# Designing a nanobody against C02B8.3

The target is the uncharacterized protein C02B8.3 from Caenorhabditis elegans.

Target sequence: MNAVQDAQDQLTKLIRCWEPIDSDDLSKGHTMSDPVYQLCSYMPSPKDYNKFHVNGVQMDSDDYTTILTMFANQLPGYAVLNVCLQEAFQFHKANHPSQVSLRCLCQRDGCNLPKTLTDFLDFNKGPIPAVNF

Starting nanobody (VHH), numbered sequentially along the chain and not by an antibody scheme: EVQLVESGGRLVRTGGSLRLSCAASGFTFSRSVMGWFRQAPGKEREVVAAISPNDSPTWHADFVKGRFTISRDNAKNTVYLQMNSLKPEDTAVYYCAAYMKGSYSGHITYWGQGTQVTVSS

The two are predicted to dock like this:
């Protein structure tokens, strides 16, 4: 099974996502959630892509319709594996630098691997192994 | 105060069917992911099925594939587990679970008291 078939097989299912054991203390590590999410999130730290934040997506935190549509595309031999958004926010006056983030969303079981950005991207290039958590 | 009350567990024969119910109160049921877990004696609690607020998507564990179906009725604040083709290894206490947003990440999980299902040969 390749990544295209794996992604198509997992369409429209609730999935498990990596999440921190303690969101206030990331040194305590990560755990796999119950299968209660539609999307997983991977966010590298803006200043050091070897650091990251992972969690399941709270679907009522934003309008995810467009992103879900991108994943739901069922063209033969085609799948979207990740949707990554580089976003800029003006939280202060315009004379301050914008806050910039990279936020990657994925729709496969355990896809938001709690490792470096490169490892996360490489992990998602293939089929994701079934894991008993 | 969140309350989850399971019902419908009983003794059934191998190959039989059973429908569990979970009545929910104290939270916005129609906005919550609901699930069923089970725990056999001496084993860890394991997730059986989960259902999103809008009935779809759902999830079912491989060990119940094709035999159990989770459903919900938001008008009655009730989640169900239809259990068919029951096997002795399905014997366990079955728990209803509600998944609500935490303040910072993940979900806060609430549990019912459980209902016993026993499958005899």
């Amino acid at each position: 099974m390749n990544a295209v078939q794996d992604a198509q097989d997992q369409l429209t299912k609730l999935i498990r996502c990596w999440e921190p054991i303690d969101s206030d203390d990331l040194s305590k590590g990560h755990t796999m959630s119950d299968p209660v999410y539609q999307l997983c999130s991977y966010m590298p730290s803006p200043k050091d892509y070897n650091k990251f934040h992972v969690n399941g997506v709270q679907m009522d935190s934003d309008d995810y319709t467009t992103i879900l549509t991108m994943f739901a595309n069922q063209l033969p031999g085609y799948a979207v594996l990740n949707v990554c958004l580089q976003e800029a926010f003006q939280f202060h006056k315009a004379n301050h630098p914008s806050q910039v983030s990279l936020r990657c969303l994925c729709q496969r079981d355990g896809c938001n691997l709690p490792k470096t950005l490169t490892d996360f991207l490489d992990f998602n290039k293939g089929p994701i192994p079934a894991v008993n958590f | 105060e969140v309350q989850l009350v399971e019902s419908g567990g009983r003794l059934v024969r191998t190959g039989g069917s059973l429908r569990l119910s979970c009545a929910a109160s104290g939270f916005t049921f129609s906005r919550s992911v609901m699930g069923w877990f089970r725990q056999a004696p001496g084993k860890e609690r394991e997730v059986v099925a989960a259902i999103s607020p809008n009935d779809s998507p759902t999830w079912h564990a491989d060990f119940v594939k094709g035999r159990f179906t989770i459903s919900r009725d938001n008008a009655k604040n009730t989640v169900y587990l239809q259990m068919n083709s029951l096997k002795p290894e399905d014997t366990a206490v079955y728990y209803c679970a509600a998944y609500m947003k935490g303040s910072y990440s993940g979900h806060i999980t609430y549990w019912g008291q459980g209902t016993q299902v026993t499958v005899s040969s």

All structures and effects on binding described here are computed predictions, not laboratory measurements.

## CDR2 and position 101 of CDR3

The binder bearing S to A at position 52 and P to S at position 57 is predicted to hold the target less well than the starting design, which serves as the reference. In the reference, binder S52 rests against target L14, while P57 nestles among target T12, K13, L14 and Q38. The mutant has no reliable placement on the target. Losing the rigid proline ring may loosen CDR2, but the effects of the two mutations cannot be separated, and neither is kept.

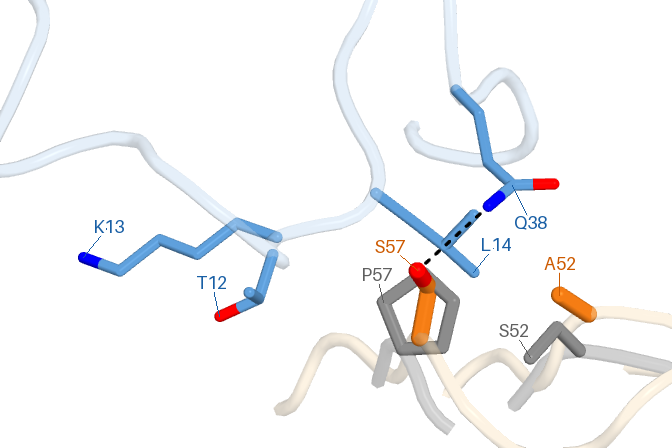
S to A at position 52 and P to S at position 57, with old side chains in gray, new ones in orange, and target T12, K13, L14 and Q38 in blue. Here and below, any dashes link polar atoms that lie close in one sampled model; the text goes by what most predictions agree on, which may be fewer bonds.

Think of K to W at position 101, in CDR3, as a predicted downgrade to binding. The lysine lies against target Q58 and forms a salt bridge with target D60. Tryptophan cannot supply that charge, which may matter in this background, but the mutant's pose is too uncertain to tell. The reference keeps K101.

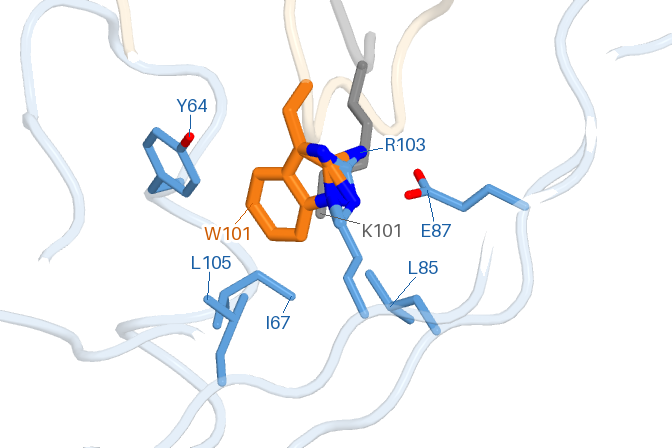
K to W at position 101, with the old binder overlaid on the new pose, beside target Y64, I67, L85, E87, R103 and L105.

P to Y at position 57 is likely a setback for predicted binding. The compact proline fits against target T12, K13, L14 and Q38, whereas the tyrosine mutant finds no convincing binding mode. A large aromatic ring may crowd this site or leave the loop too flexible, so P57 stays.

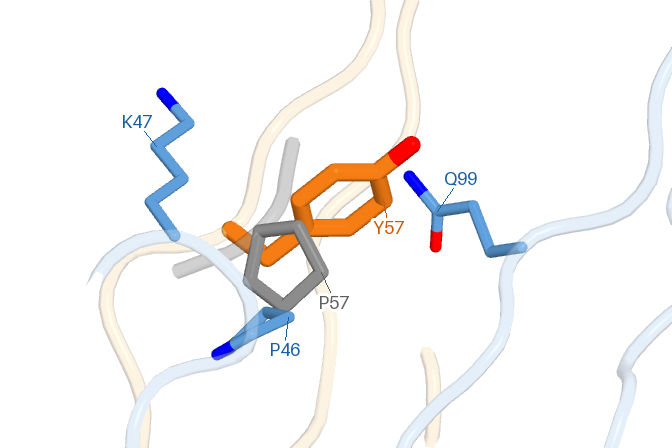
P to Y at position 57, with the old binder overlaid on the new pose, beside target P46, K47 and Q99.

## CDR1 and the neighboring loops

In the computational screen, R to K at position 31 is predicted to strengthen binding slightly. This CDR1 arginine forms a salt bridge with target D60, while the shorter lysine makes no lasting contact, so the local contacts do not explain the gain. The mutant becomes the reference. In its model, binder K101 touches target Q58 without bridging to D60, and binder H107 hydrogen-bonds to target E19 instead of Y37.

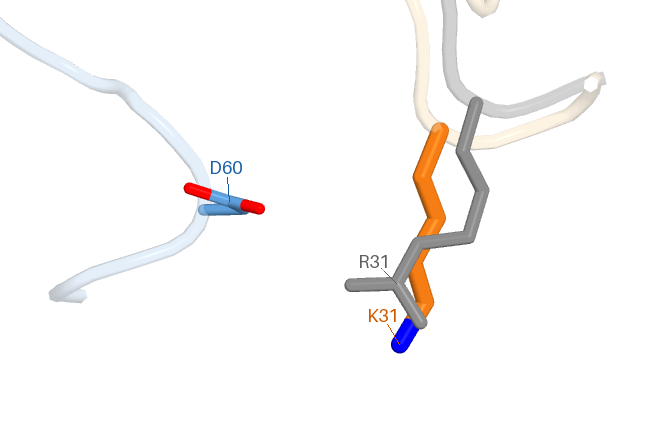
R to K at position 31, shown with target D60.

When K to W at position 101 and H to R at position 107 enter the binder together, predicted affinity holds about steady. W101 lies against target Y37 as well as Q58. R107 turns the hydrogen bond with target E19 into a salt bridge and also hydrogen-bonds to Y37. Elsewhere, binder S105 gains a backbone hydrogen bond with target S23, but binder T58 loses its backbone pairing with target L14. The gains and the loss may cancel, and neither mutation is adopted here.

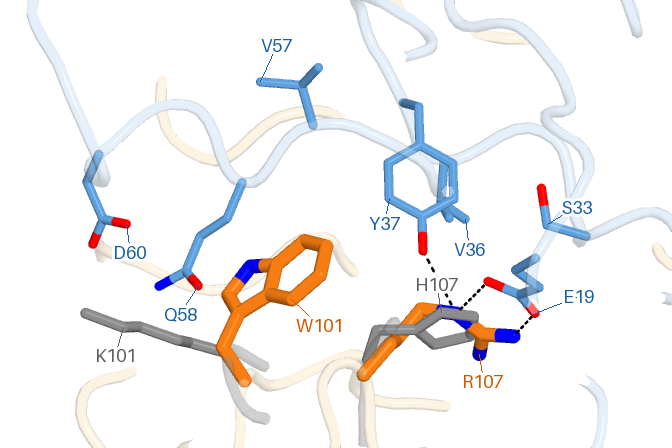
K to W at position 101 and H to R at position 107, with target residues including E19, Y37, Q58 and D60.

The binder bearing V to L at position 33 and K to N at position 101 is predicted to bind far worse than the reference. V33, in CDR1, makes a hydrophobic contact with target V36, and K101 lies along target Q58. The mutant cannot be placed with confidence. Leucine may be too bulky for the first site, or asparagine too short for the second. Either could be responsible, and both are dropped.

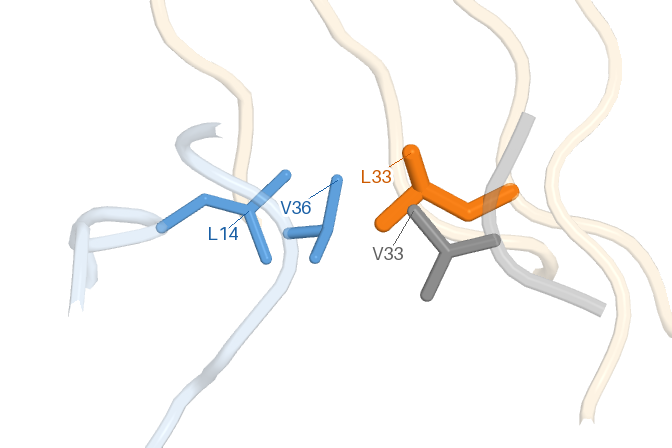
V to L at position 33, shown with target L14 and V36.

Think of W to F at position 59, in CDR2, as a large downgrade to modelled binding. The tryptophan covers target L14 and P35, and with phenylalanine no dependable pose emerges. Since this mutation stands alone, an aromatic ring as such appears insufficient. The broader indole is probably needed to span both nonpolar residues, and W59 is retained.

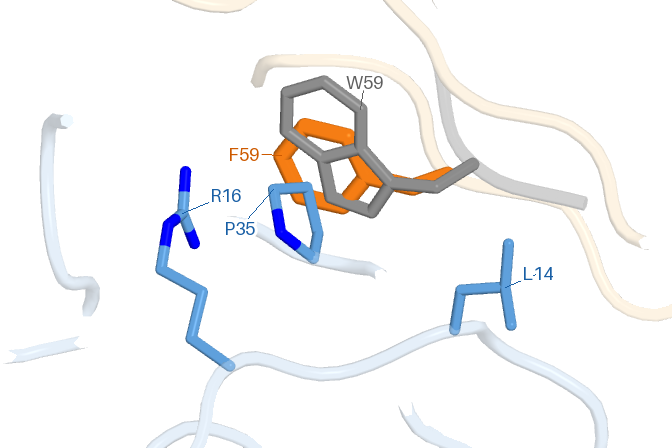
W to F at position 59, shown with target L14, R16 and P35.

## CDR3 and the surface around target Y37 and Q58

H to S at position 107 is likely a wash for predicted binding. The histidine's hydrogen bond to target E19 gives way to a backbone hydrogen bond with target Y37 and a hydrogen bond with Q58. Binder S105 also settles against target P20 and N55. One set of polar contacts seems able to substitute for another here, and the reference is unchanged.

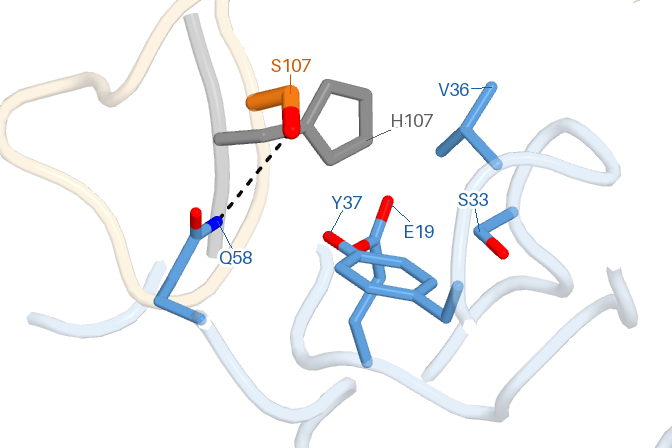
H to S at position 107, shown with target E19, S33, V36, Y37 and Q58.

In the screen, K to W at position 101 combined with G to R at position 106 is predicted to strengthen binding. Where the lysine meets only target Q58, the tryptophan spreads over V36, Y37 and Q58 and hydrogen-bonds to Y37. G106 merely grazes target E19, Y37 and Q58, whereas R106 reaches target S23 and forms a salt bridge with D24. Added buried surface and charge pairing plausibly both help, although this mutant cannot divide the credit. It becomes the reference, carrying K31, W101 and R106.

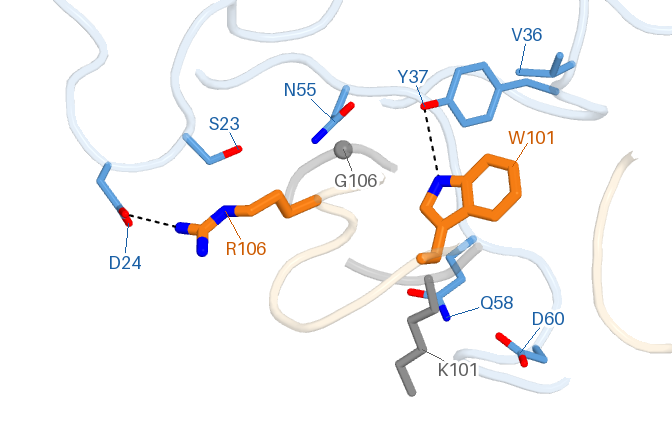
K to W at position 101 and G to R at position 106, with target residues including S23, D24, V36, Y37 and Q58.

When G to R at position 102 and R to Y at position 106 are introduced, computed affinity falls. G102 only brushes target Q58, and an arginine there finds no stable partner. Y106 gives up both the contact with target S23 and the salt bridge with D24. The hydrogen bonds from binder W101 to target Y37 and from binder H107 to target E19 also disappear. New contacts of binder W59 with target F133 and binder Y104 with target S61 apparently do not compensate. The lost charge pair is a plausible cause, though not an isolated one, and both mutations are discarded.

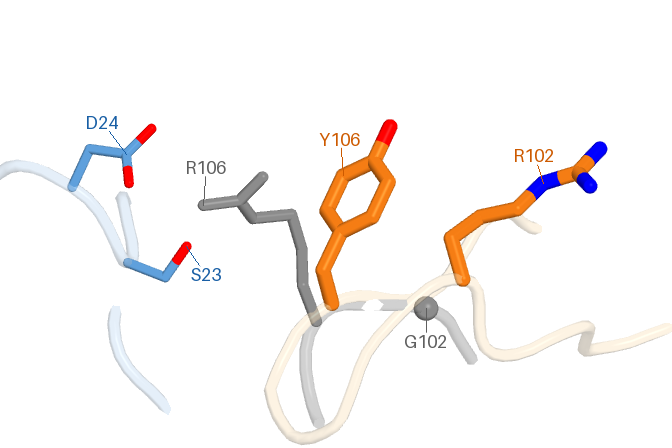
G to R at position 102 and R to Y at position 106, shown with target S23 and D24.

The binder bearing W to H at position 101 is expected to grip the target less well than the reference. Histidine touches and hydrogen-bonds to target Q58 but no longer covers V36 and Y37. The rest of the loop changes partners: R106 trades target D24 for D22, H107 lets go of target E19, and S105 picks up target S23 and N55. The smaller ring probably covers too little of this surface, so W101 remains.

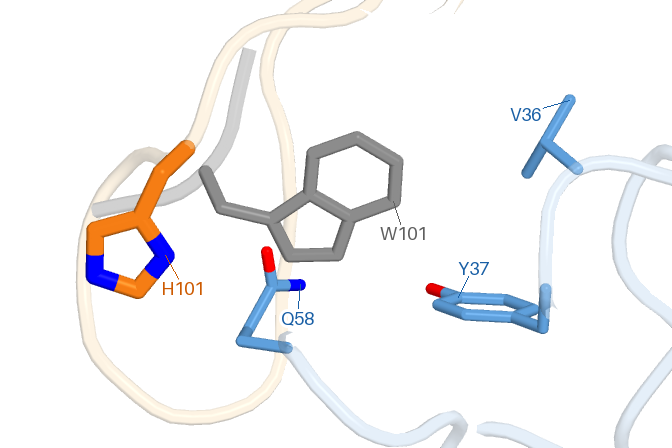
W to H at position 101, shown with target V36, Y37 and Q58.

## CDR3 and the margins of the interface

Think of D to G at position 55 together with H to R at position 107 as a large upgrade to predicted binding. Position 55, in CDR2, has no persistent target contact before or after. R107 replaces the hydrogen bond to target E19 with a salt bridge, while binder W101 loses its contact with target V36.

Arginine suits an acidic partner, but the same mutation belongs to an earlier pair with no net effect, so it cannot simply take the credit. Glycine at position 55 may help indirectly, by easing a turn or removing a negative charge. Both mutations pass into the new reference.

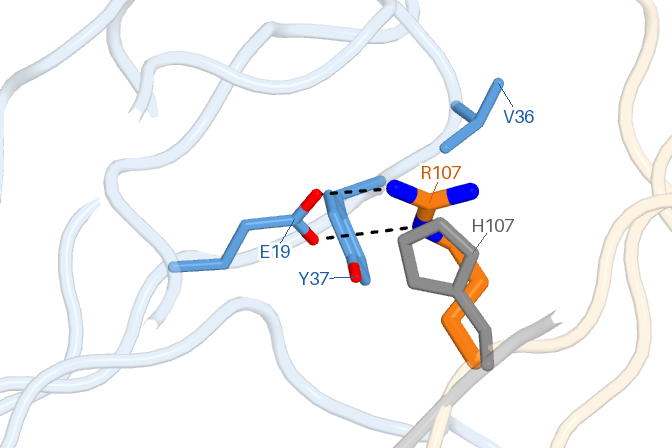
H to R at position 107, shown with target E19, V36 and Y37.

W to K at position 101, which restores the starting residue, is likely a setback for modelled binding. Lysine keeps the contact with target Q58 but loses Y37. Binder R106 gains contacts with target D22 and S23, while binder K65 comes close to the like-charged target K13. This single mutation supports keeping tryptophan in the present background, perhaps because it covers Y37. The starting design shows the opposite preference, so the value of W101 appears to depend on the other residues present.

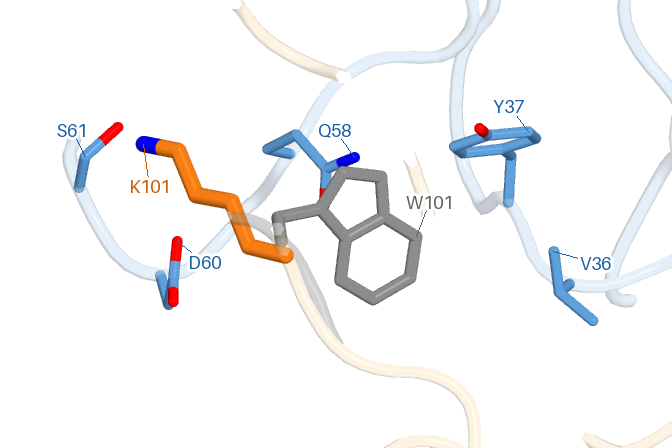
W to K at position 101, shown with target V36, Y37, Q58, D60 and S61.

In the screen, N to S at position 54 with Y to G at position 104 is predicted to leave binding about the same. Neither original side chain engages the target steadily, nor does S54, and G104 only skims target S23. Binder W101 gains a contact with target V57, and binder R107 exchanges its salt bridge with target E19 for packing and a hydrogen bond with Y37. That salt bridge therefore seems replaceable. The reference stands.

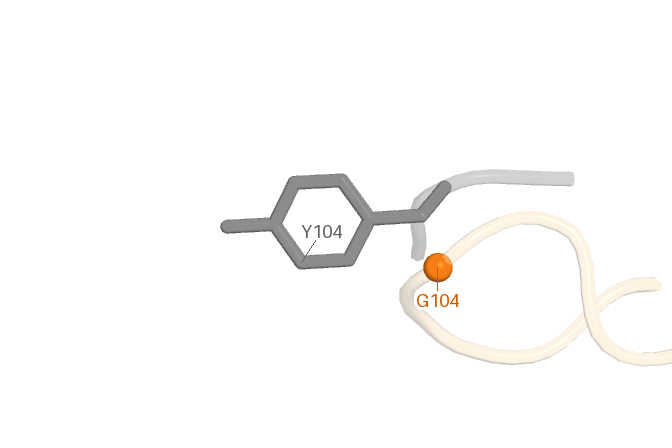
Y to G at position 104, with no target residue near enough to be drawn.

When Y to G at position 104 and I to E at position 108 go into CDR3, predicted affinity is essentially unchanged. G104 again just reaches target S23, and position 108 has no regular partner as either residue. Binder W101 adds a contact with target N55, and binder R107 adds packing and a hydrogen bond with target Y37, without evident benefit. Neither mutation is carried forward.

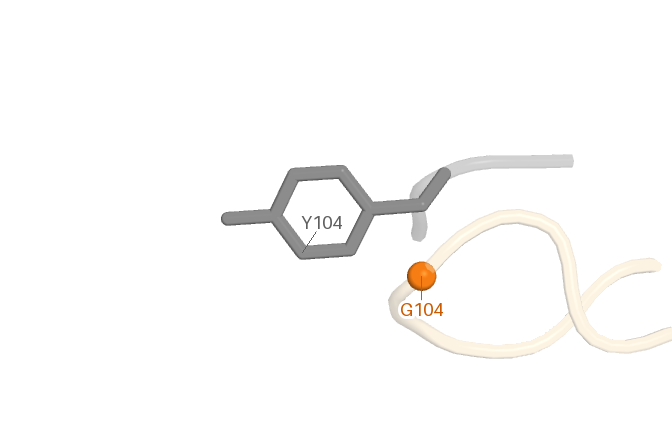
Y to G at position 104, where no target residue lies within drawing range.

## What the target asks of a binder

The best design carries R to K at position 31, D to G at position 55, K to W at position 101, G to R at position 106 and H to R at position 107. It is predicted to bind far better than the starting design, and its interface is modelled with moderate confidence.

Final sequence: EVQLVESGGRLVRTGGSLRLSCAASGFTFSKSVMGWFRQAPGKEREVVAAISPNGSPTWHADFVKGRFTISRDNAKNTVYLQMNSLKPEDTAVYYCAAYMWGSYSRRITYWGQGTQVTVSS

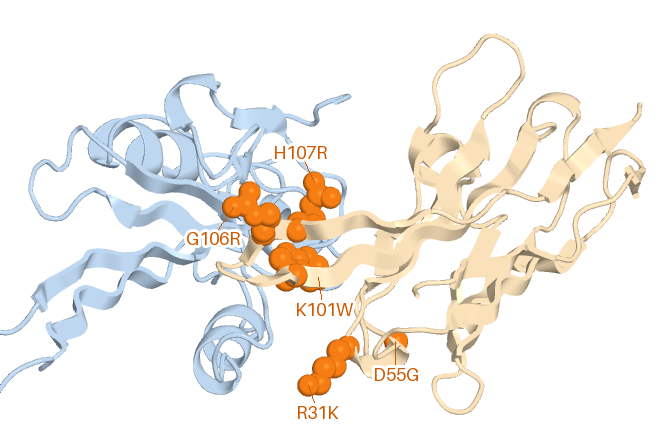
The final complex, with the target in pale blue, the binder in pale orange and the side chains that differ from the start as orange spheres.

The predictions favor preserving a largely nonpolar core. Binder W59 spans target L14 and P35, P57 fits against target K13, L14 and Q38, and the T58 backbone pairs with L14. Binder V33 meets target V36, V47 meets P35, and F37 and Y99 meet D34, although V47, F37, Y99 and T58 are never varied. Shrinking W59 or replacing P57 is disfavored, and enlarging V33 is suspect, though it is tested only in a pair.

In CDR3, the predictions favor a broad aromatic side chain at position 101 over target Y37 and Q58, accompanied by arginines at positions 106 and 107 facing the acidic target D24 and E19. W101 is best taken together with K31 and R106, and R107 together with G55, since their gains appear in those combinations. In that setting, smaller side chains at position 101 are best avoided, as is, more tentatively, losing the positive charge at position 106. Positions 54, 104 and 108 tolerate the mutations tried but offer no predicted gain.